The binder covers a patch of a Bacteroidota lipocalin family protein where strands, loops and a short helical stretch meet. Small nonpolar side chains and exposed backbone lie there alongside a few charged groups.

Target sequence: MKKIIFTVFSICILFSCSNDDESTTTEFDAKQYPQKWQLIEMTGSIANVPPTRGNDMEWQEYYILQSNKTFIKSREVNSEITEATGTYKFITLSDDTYIELLYPSNNILIGNCTAEHKELIRVNTNDKLTGTWAACDGPGLFYQRIE

Starting minibinder, 83 residues: EKKFEKFIKILKKFIKFVKKNGINSDRIETLLILAEYGLISEEKLKEALRRKFERIERKLEEEGYKELLKQIKKLKKKFEKIA

Predicted starting complex, target first:
Amino acid sequence: MKKIIFTVFSICILFSCSNDDESTTTEFDAKQYPQKWQLIEMTGSIANVPPTRGNDMEWQEYYILQSNKTFIKSREVNSEITEATGTYKFITLSDDTYIELLYPSNNILIGNCTAEHKELIRVNTNDKLTGTWAACDGPGLFYQRIE
Amino acid sequence: EKKFEKFIKILKKFIKFVKKNGINSDRIETLLILAEYGLISEEKLKEALRRKFERIERKLEEEGYKELLKQIKKLKKKFEKIA
């Protein structure tokens, strides 16, 4: 009967959408190192200004976390790369996990609300980080794990 | 010290206001965590609060929310008396 054919078609649509949109296909081991965290989105401090992404962002940036508790921060502005290194640790604040990054000295890559040569970054999920500089009027910075 | 605790109280009221009205609170809740764990100075907390009031007032004014603007201005007056 022709009505049965329409039912089968509807089921196929549902399965196709479910399979193509699953973000779980990117499974990184939280204990595997090195980890590369790419800046993927920036938001400004001005209300109602949309986010920027990809090549529209003011700069490109990543962190590399290493198993020996060191990190590399790299930022590219107008094809010029600036890098800094330091140490990191995971800490818990109010039941959420954060990465505390300590630099040996002040530098232009540090974006923070905390004192001195520290950055604090929230771990949202195994593959998402959010900078905390926006809490005190820095840009919103959102990172995706890519390695 | 006394001002720091008063700024935290203002910040908590600010968070309640934005949550009640469907305004994103992620940045402001992060600020509260930094303040409660002693990770931000009193002066930086004061300046961050000042800028948060300026931004929310601009947003509410641009979107025409006059009653909400009145409410947040009352809280800002309390903040200004401390600052």
């Amino acid at each position: 009967m022709k009505k049965i054919i329409f039912t089968v078609f509807s089921i196929c649509i549902l399965f196709s959408c479910s399979n193509d949109d699953e973000s779980t296909t990117t499974e990184f081991d939280a204990k595997q190192y090195p980890q590369k965290w790419q800046l993927i989105e920036m938001t400004g401090s001005i209300a109602n200004v949309p986010p920027t992404r990809g090549n529209d962002m003011e700069w490109q940036e990543y962190y590399i976390l290493q198993s020996n508790k060191t990190f590399i921060k790299s930022r590219e502005v107008n094809s010029e790369i600036t890098e800094a290194t330091g140490t990191y640790k995971f800490i818990t604040l109010s039941d959420d996990t954060y990465i505390e990054l300590l630099y040996p000295s002040n530098n232009i890559l540090i974006g923070n609300c905390t004192a001195e040569h520290k950055e604090l970054i929230r771990v949202n999920t195994n593959d998402k980080l959010t900078g905390t500089w926006a809490a005190c009027d820095g840009p919103g910075l959102f990172y995706q794990r890519i390695e | 010290e006394k001002k720091f605790e008063k700024f935290i109280k203002i910040l908590k009221k600010f968070i309640k206001f934005v949550k009640k009205n469907g305004i994103n609170s992620d940045r402001i809740e992060t600020l509260l965590i930094l303040a409660e764990y002693g990770l931000i100075s009193e002066e930086k907390l004061k300046e961050a609060l000042r800028r948060k009031f300026e931004r929310i007032e601009r947003k509410l004014e641009e979107e025409g929310y006059k009653e909400l603007l009145k409410q947040i201005k009352k809280l800002k007056k309390k903040f200004e008396k401390i600052a």

All structures and binding outcomes here are computed predictions, not measurements.

The binder's second helix runs past target residues L93, C113, T132 and A135, with binder R27 reaching target T43 and G44. A loop leads into the third helix, which faces target C136 and D137. Each mutant is compared with the template, the best design so far, beginning with the starting sequence. Substitutions always refer to the binder.

## Mutant 1

With L34T, Y37S, I40V and R51Y, computed binding drops sharply. The mutant has no reliable placement on the target, so its contacts cannot be read. In the template, binder L34 rests on target C113, with I40 grazing it, Y37 lies against target L93 and S94, and R51 pairs with target D137. Shrinking side chains while removing a charge may cost too much at once.

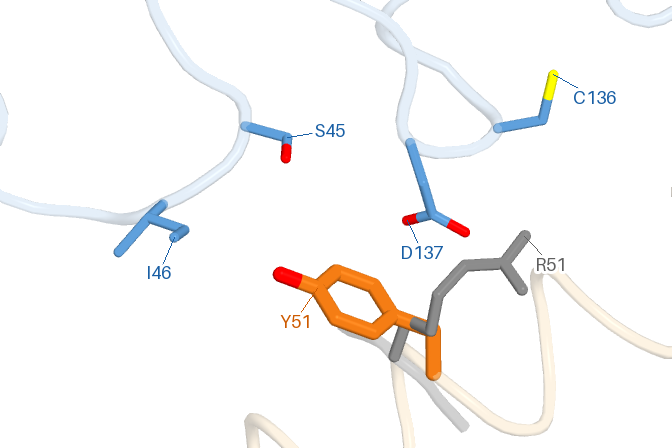
R51Y near target S45, I46, C136 and D137, with the old side chain gray, the new one orange and the target's residues blue. Each close-up shows one of several predicted models, with close polar atoms joined by dashes; a bond that most other predictions lack is treated as absent in the text.

## Mutant 2

L31P and L39V are predicted to weaken binding greatly. Binder P31 sits closer against target A135, and V39 settles on target L120, but binder L34 leaves target C113 and R55 loses its salt bridge to target D137. Proline lacks the backbone NH that a helix needs, so distortion of the second helix is a plausible cause.

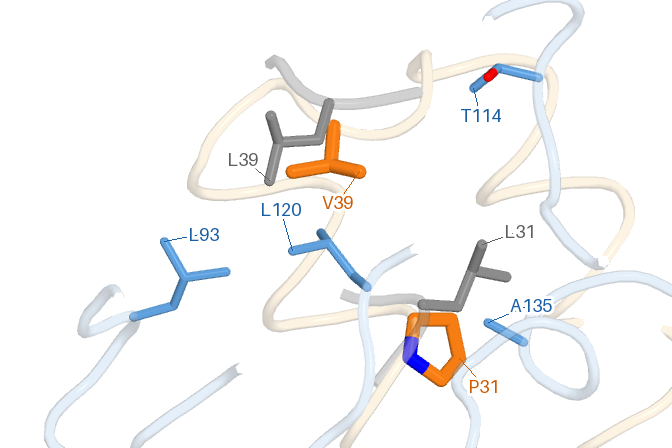
L39V and L31P with target L93, T114, L120 and A135.

## Mutant 3

Y37N and A48V raise computed binding, and this mutant becomes the template. Binder N37 keeps the contact with target L93 but gives up tyrosine's hydrogen bond to the target S94 backbone. V48 offers target C136 more nonpolar surface than alanine does. Binder L39 now meets target L93 and K44 meets target C136, although K52 loses a hydrogen bond to the target A135 backbone. A snugger fit may explain the gain, with either substitution contributing.

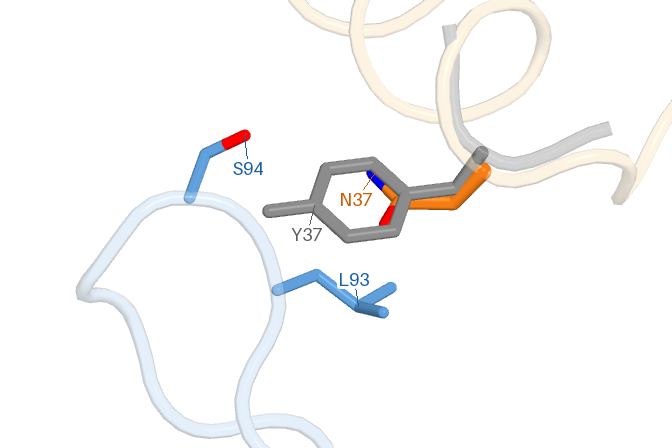
Y37N beside target L93 and S94.

## Mutant 4

The pair K44Y and R55M scores far below the template. Binder position 44 moves from target C136 to C113. Methionine is long like arginine but uncharged, and M55 has no lasting contact where R55 forms a salt bridge with target D137. That loss probably outweighs a new hydrogen bond from binder T30 to target R122.

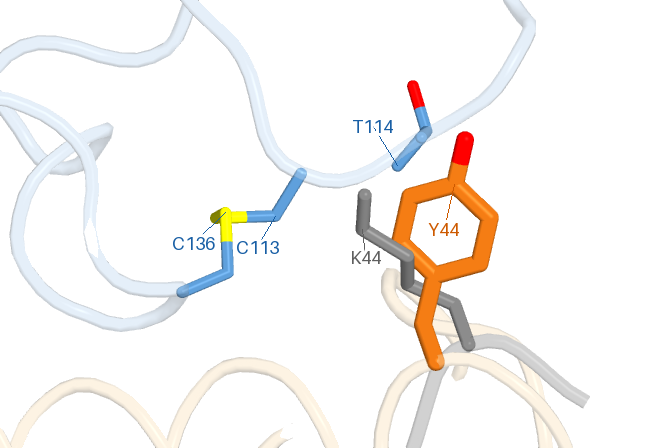
K44Y near target C113, T114 and C136.

## Mutant 5

L31I, R51N, K52H and R55N send computed binding steeply down. Binder R51, K52 and R55 all form salt bridges with target D137 in the template. N51 manages a hydrogen bond to it, but H52 only brushes target A135 and N55 falls out of contact. I31 lies against target A135, apparently poor compensation for stripping the positive charge from around the aspartate.

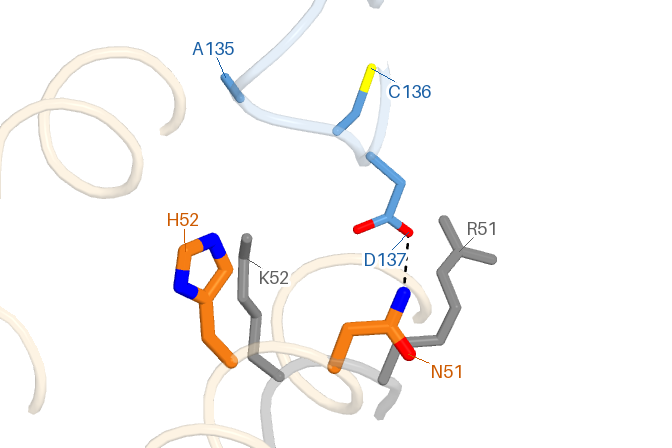
R51N and K52H beside target A135, C136 and D137.

## Mutant 6

R27L, I33L, L34I and R51P leave computed binding about level, so the template stays. Binder L27 still touches target A134 but cannot make arginine's hydrogen bonds to target T43 and G44, and P51 gives up the salt bridge to target D137. Meanwhile, binder L33 reaches target Y98, I34 reaches target L120, and K44 hydrogen-bonds to target N112. Gains may be offsetting losses, but neither arginine appears indispensable.

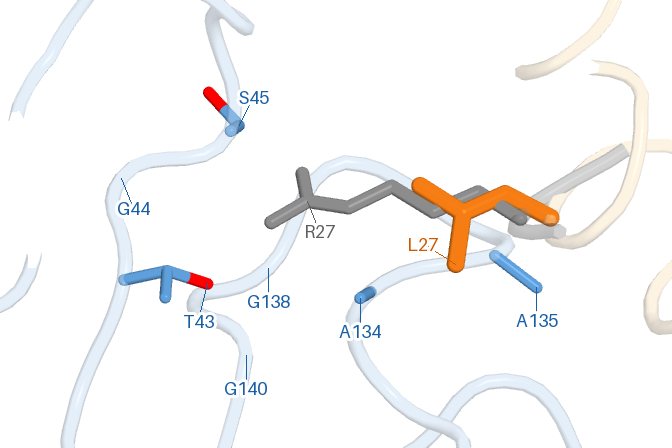
R27L near target T43, G44, S45 and A134.

## Mutant 7

T30Q with L31Q is predicted to weaken binding considerably. Binder Q30 keeps threonine's contacts with target T132 and A135 and adds a hydrogen bond to target Y98, while Q31, like leucine, only skims target A135. Binder R55 fits less closely against target D137. These contacts do little to explain so large a fall.

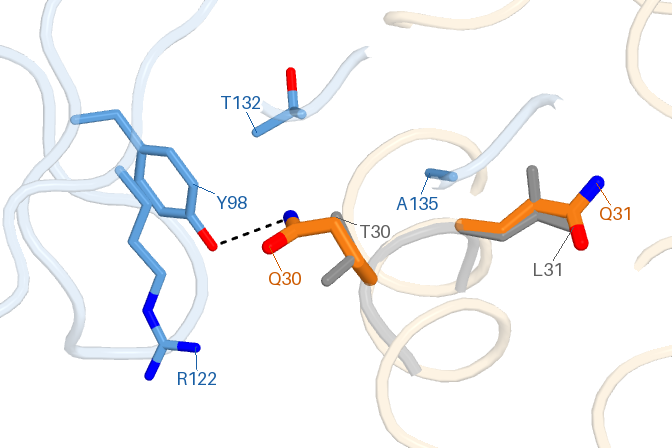
T30Q and L31Q with target Y98, R122, T132 and A135.

## Mutant 8

After R27F and V48W, computed binding falls a long way. Binder F27 trades arginine's hydrogen bonds for contact with target T130, G140 and F142, while W48 spreads from target C136 onto C113. The binder shifts, and its K44 comes off target C136. Since leucine is tolerated at position 27 in mutant 6, ring bulk is a likelier problem than the missing hydrogen bonds alone.

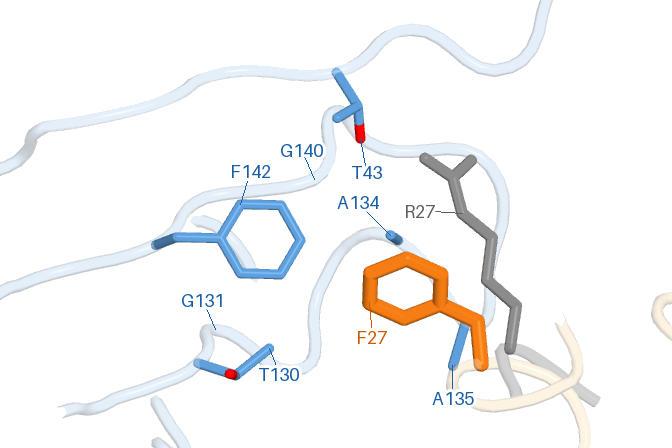
R27F among target T43, T130, A134, G140 and F142.

## Mutant 9

L31M and L39R score about even with the template, which is retained. Binder M31 extends over target A135 and C136. R39 leaves target L93 for L120 and forms a salt bridge with target E100, but also approaches the positive target K118. With opposite charges side by side on the target, attraction and repulsion may roughly cancel.

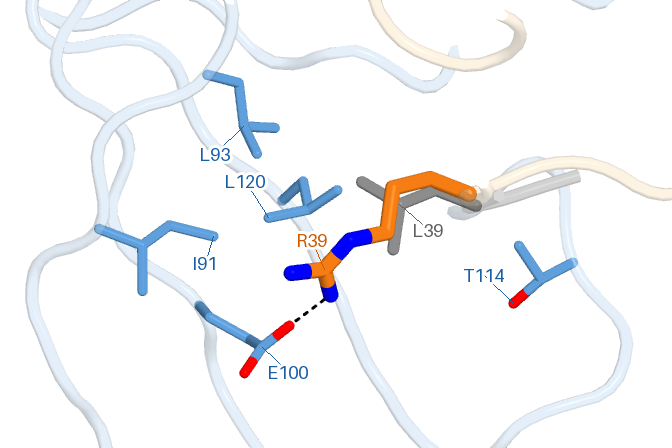
L39R near target L93, E100, T114 and L120.

## Mutant 10

K44H and L45F make no appreciable difference to computed binding, and neither is kept. Binder H44 preserves lysine's contact with target C136 and adds contact with target C113, including a hydrogen bond to its backbone. Binder position 45 stays clear of the target with either side chain, and R55 loosens against target D137.

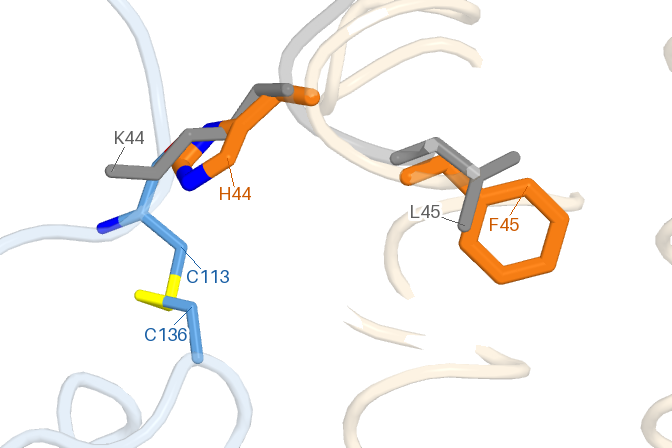
K44H and L45F with target C113 and C136.

## Mutant 11

With L31D and R55K, predicted binding is much weaker. No dependable bound structure emerges, so any explanation is tentative. Binder D31 puts a charge where leucine grazes the nonpolar target A135. K55 remains positive but lacks the reach and broad hydrogen-bonding head that arginine presents to target D137.

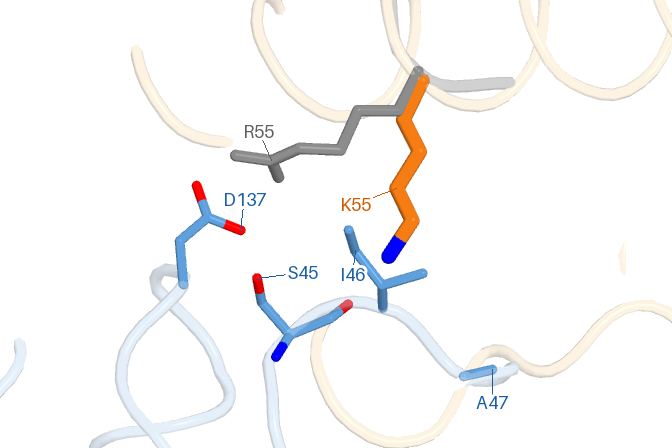
R55K, with the mutant laid onto the earlier design's pose, near target S45, I46, A47 and D137.

## Mutant 12

R27Y, I40V, K44T and R51Y together score well below the template. Binder Y27 lies on target A134 and A135 without arginine's hydrogen bonds. V40 meets target C113 and T44 stays on target C136, but binder Y51 and K52 both lack salt bridges to target D137. Mutant 6 tolerates losing R51, so the wider disruption around the aspartate, or another ring at position 27, may matter more.

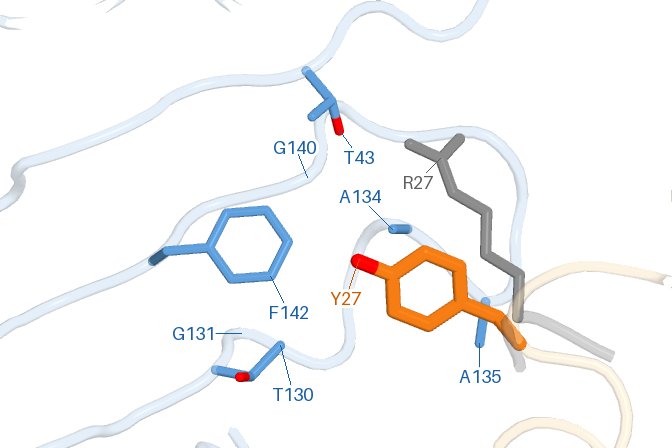
R27Y near target T43, A134, A135 and F142.

## Mutant 13

L39E, E42K, K44R and K59M are predicted to strengthen binding, and all are carried into the new template. Binder E39 leaves target L93, lies on L120 and forms a salt bridge with target K118, despite the nearby negative E100. R44 covers target C113 as well as C136 and hydrogen-bonds to the target N112 backbone. Binder R27 gains a hydrogen bond to the target G138 backbone, and N37 one to target S94. Binder positions 42 and 59 have no persistent target contact, making E39 and R44 the likelier contributors, though neither is tested alone.

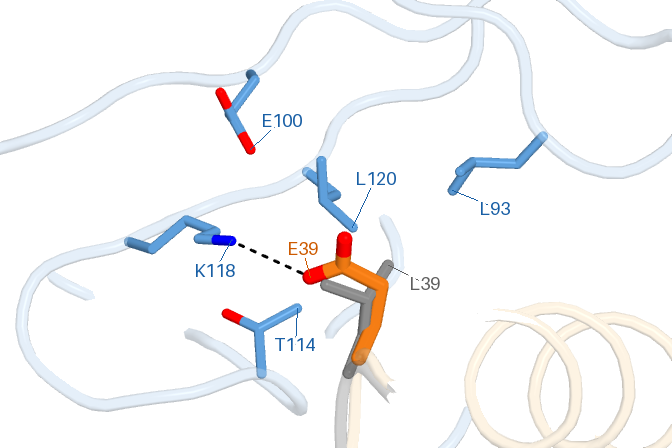
L39E among target L93, E100, K118 and L120.

## Mutant 14

R27Q, N37A, E39D and R55K bring computed binding down heavily. Binder Q27 loses the hydrogen bonds to target T43, G44 and G138, and A37 cannot bond to target S94. The shorter D39 still pairs with target K118 but lies near the negative target E116. K55 fails to hold target D137, suggesting that positive charge alone is insufficient there.

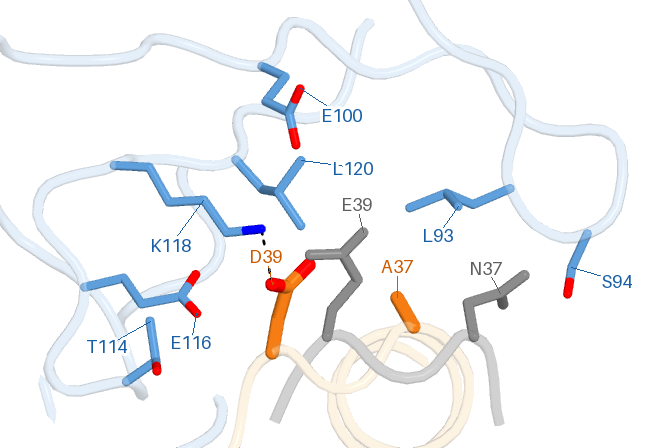
E39D and N37A with target L93, S94, E116, K118 and L120.

## Mutant 15

Under I33V and R44H, computed binding holds steady, and the template stands. Binder V33 keeps the contacts with target L93 and S94 and adds Y98. H44 covers the same target cysteines as arginine, hydrogen-bonding to the backbone of target C113 instead of N112. Histidine appears to do a similar job by a different route.

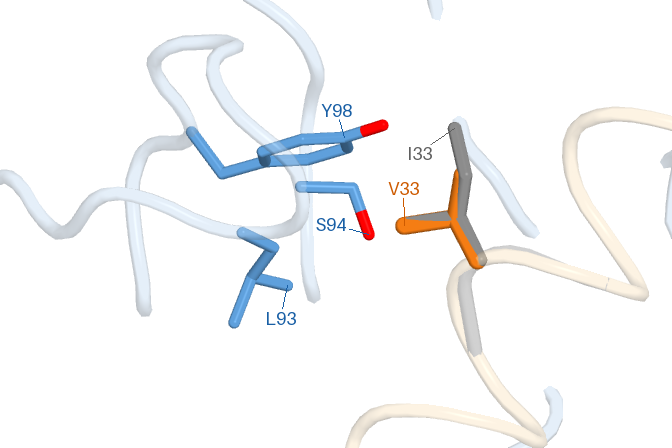
I33V, with the old binder laid onto the new pose, beside target L93, S94 and Y98.

## Mutant 16

E39S, I40F, R44K and K52F land far below the template in predicted binding. Binder S39 gives up the salt bridge to target K118, K44 loses its hold on target N112 and C136, and F52 cannot pair with target D137. F40 presses more closely on target C113 and C136, but this apparently cannot replace the polar contacts.

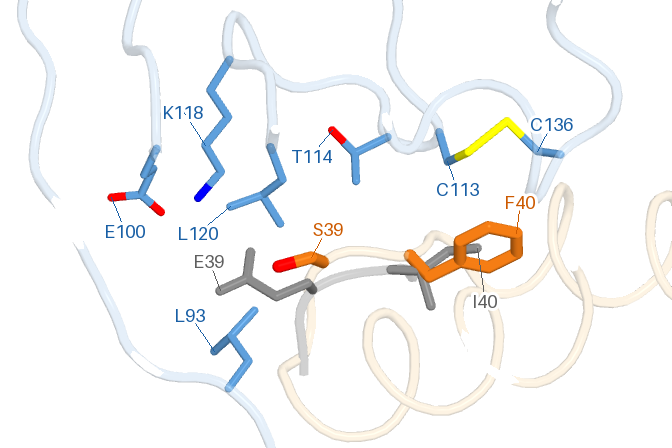
E39S and I40F with target E100, C113, K118, L120 and C136.

## Mutant 17

L34Y, E39I, R44F and R55L cause a large drop in computed binding. Binder Y34 extends to target L120 and hydrogen-bonds to target T132, I39 rests on target L93 and L120, and F44 covers target C113 and C136. However, the salt bridge to target K118, the bond to the target N112 backbone and position 55's grip on target D137 all disappear. Again, added nonpolar contact seems a poor exchange.

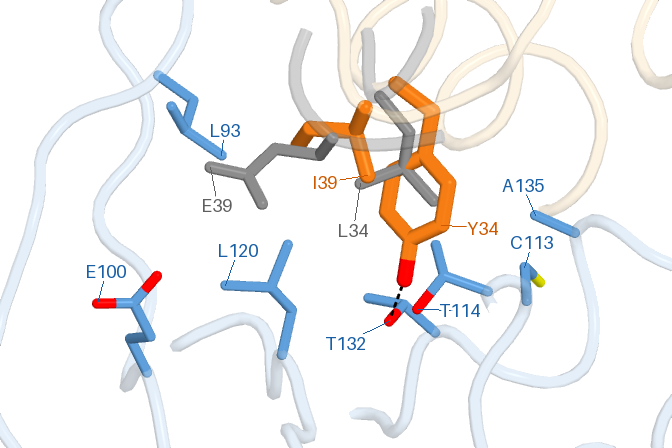
E39I and L34Y with target L93, C113, L120 and T132.

## Mutant 18

K13E and I33V leave predicted binding essentially unchanged and are not adopted. Binder position 13, in the first helix, stays away from the target with either charge. V33 again touches target L93, S94 and Y98, supporting the idea that this surface accepts several branched nonpolar side chains.

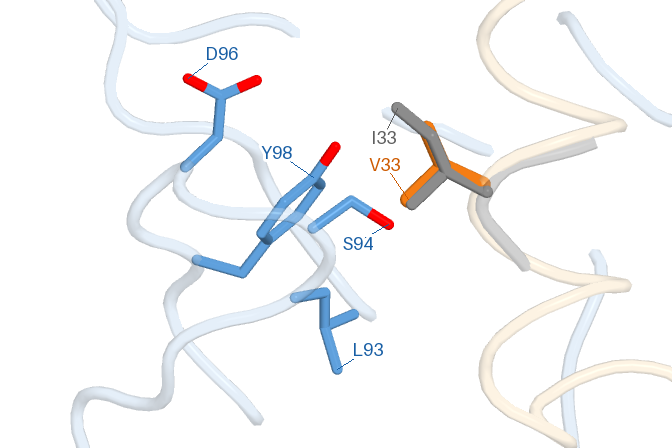
I33V near target L93, S94, D96 and Y98.

## What the target wants

The best design is mutant 13, which carries Y37N, L39E, E42K, K44R, A48V and K59M. It scores far above the starting binder, and its interface is modelled with confidence.

Final sequence: EKKFEKFIKILKKFIKFVKKNGINSDRIETLLILAENGEISKERLKEVLRRKFERIERMLEEEGYKELLKQIKKLKKKFEKIA

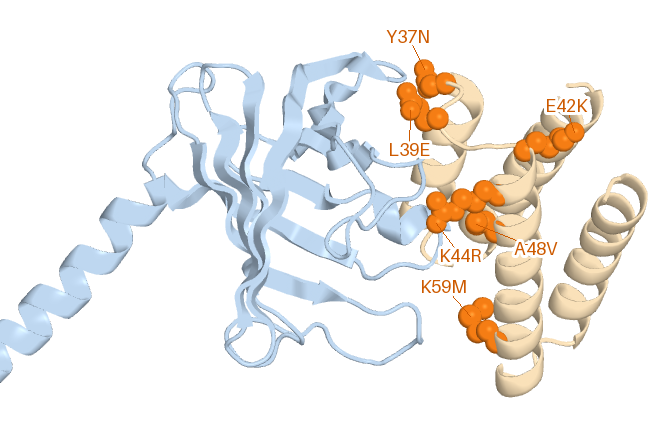
The whole final complex, with the target pale blue, the binder pale orange and the side chains that differ from the start as orange spheres.

The predictions favor positive side chains around target D137, supplied by binder R51, K52 and especially R55. Every mutant replacing R55 scores much lower, even with lysine, although each carries other substitutions too.

They also favor modestly sized side chains across the nonpolar surface: binder T30 on target T132 and A135, isoleucine or valine at 33 on target L93, L34 on target C113, and V48 on target C136. Polar groups complete the interface. Binder R27 bonds to target T43 and nearby backbone, N37 to target S94, and E39 to target K118, while arginine or histidine at 44 covers the target cysteines and bonds to backbone.

The predictions argue against aromatic rings at binder position 27, tryptophan at 48, proline or aspartate at 31, and exchanging several salt bridges for nonpolar contact. Because these changes come in combinations, each is a caution and not a proven cause.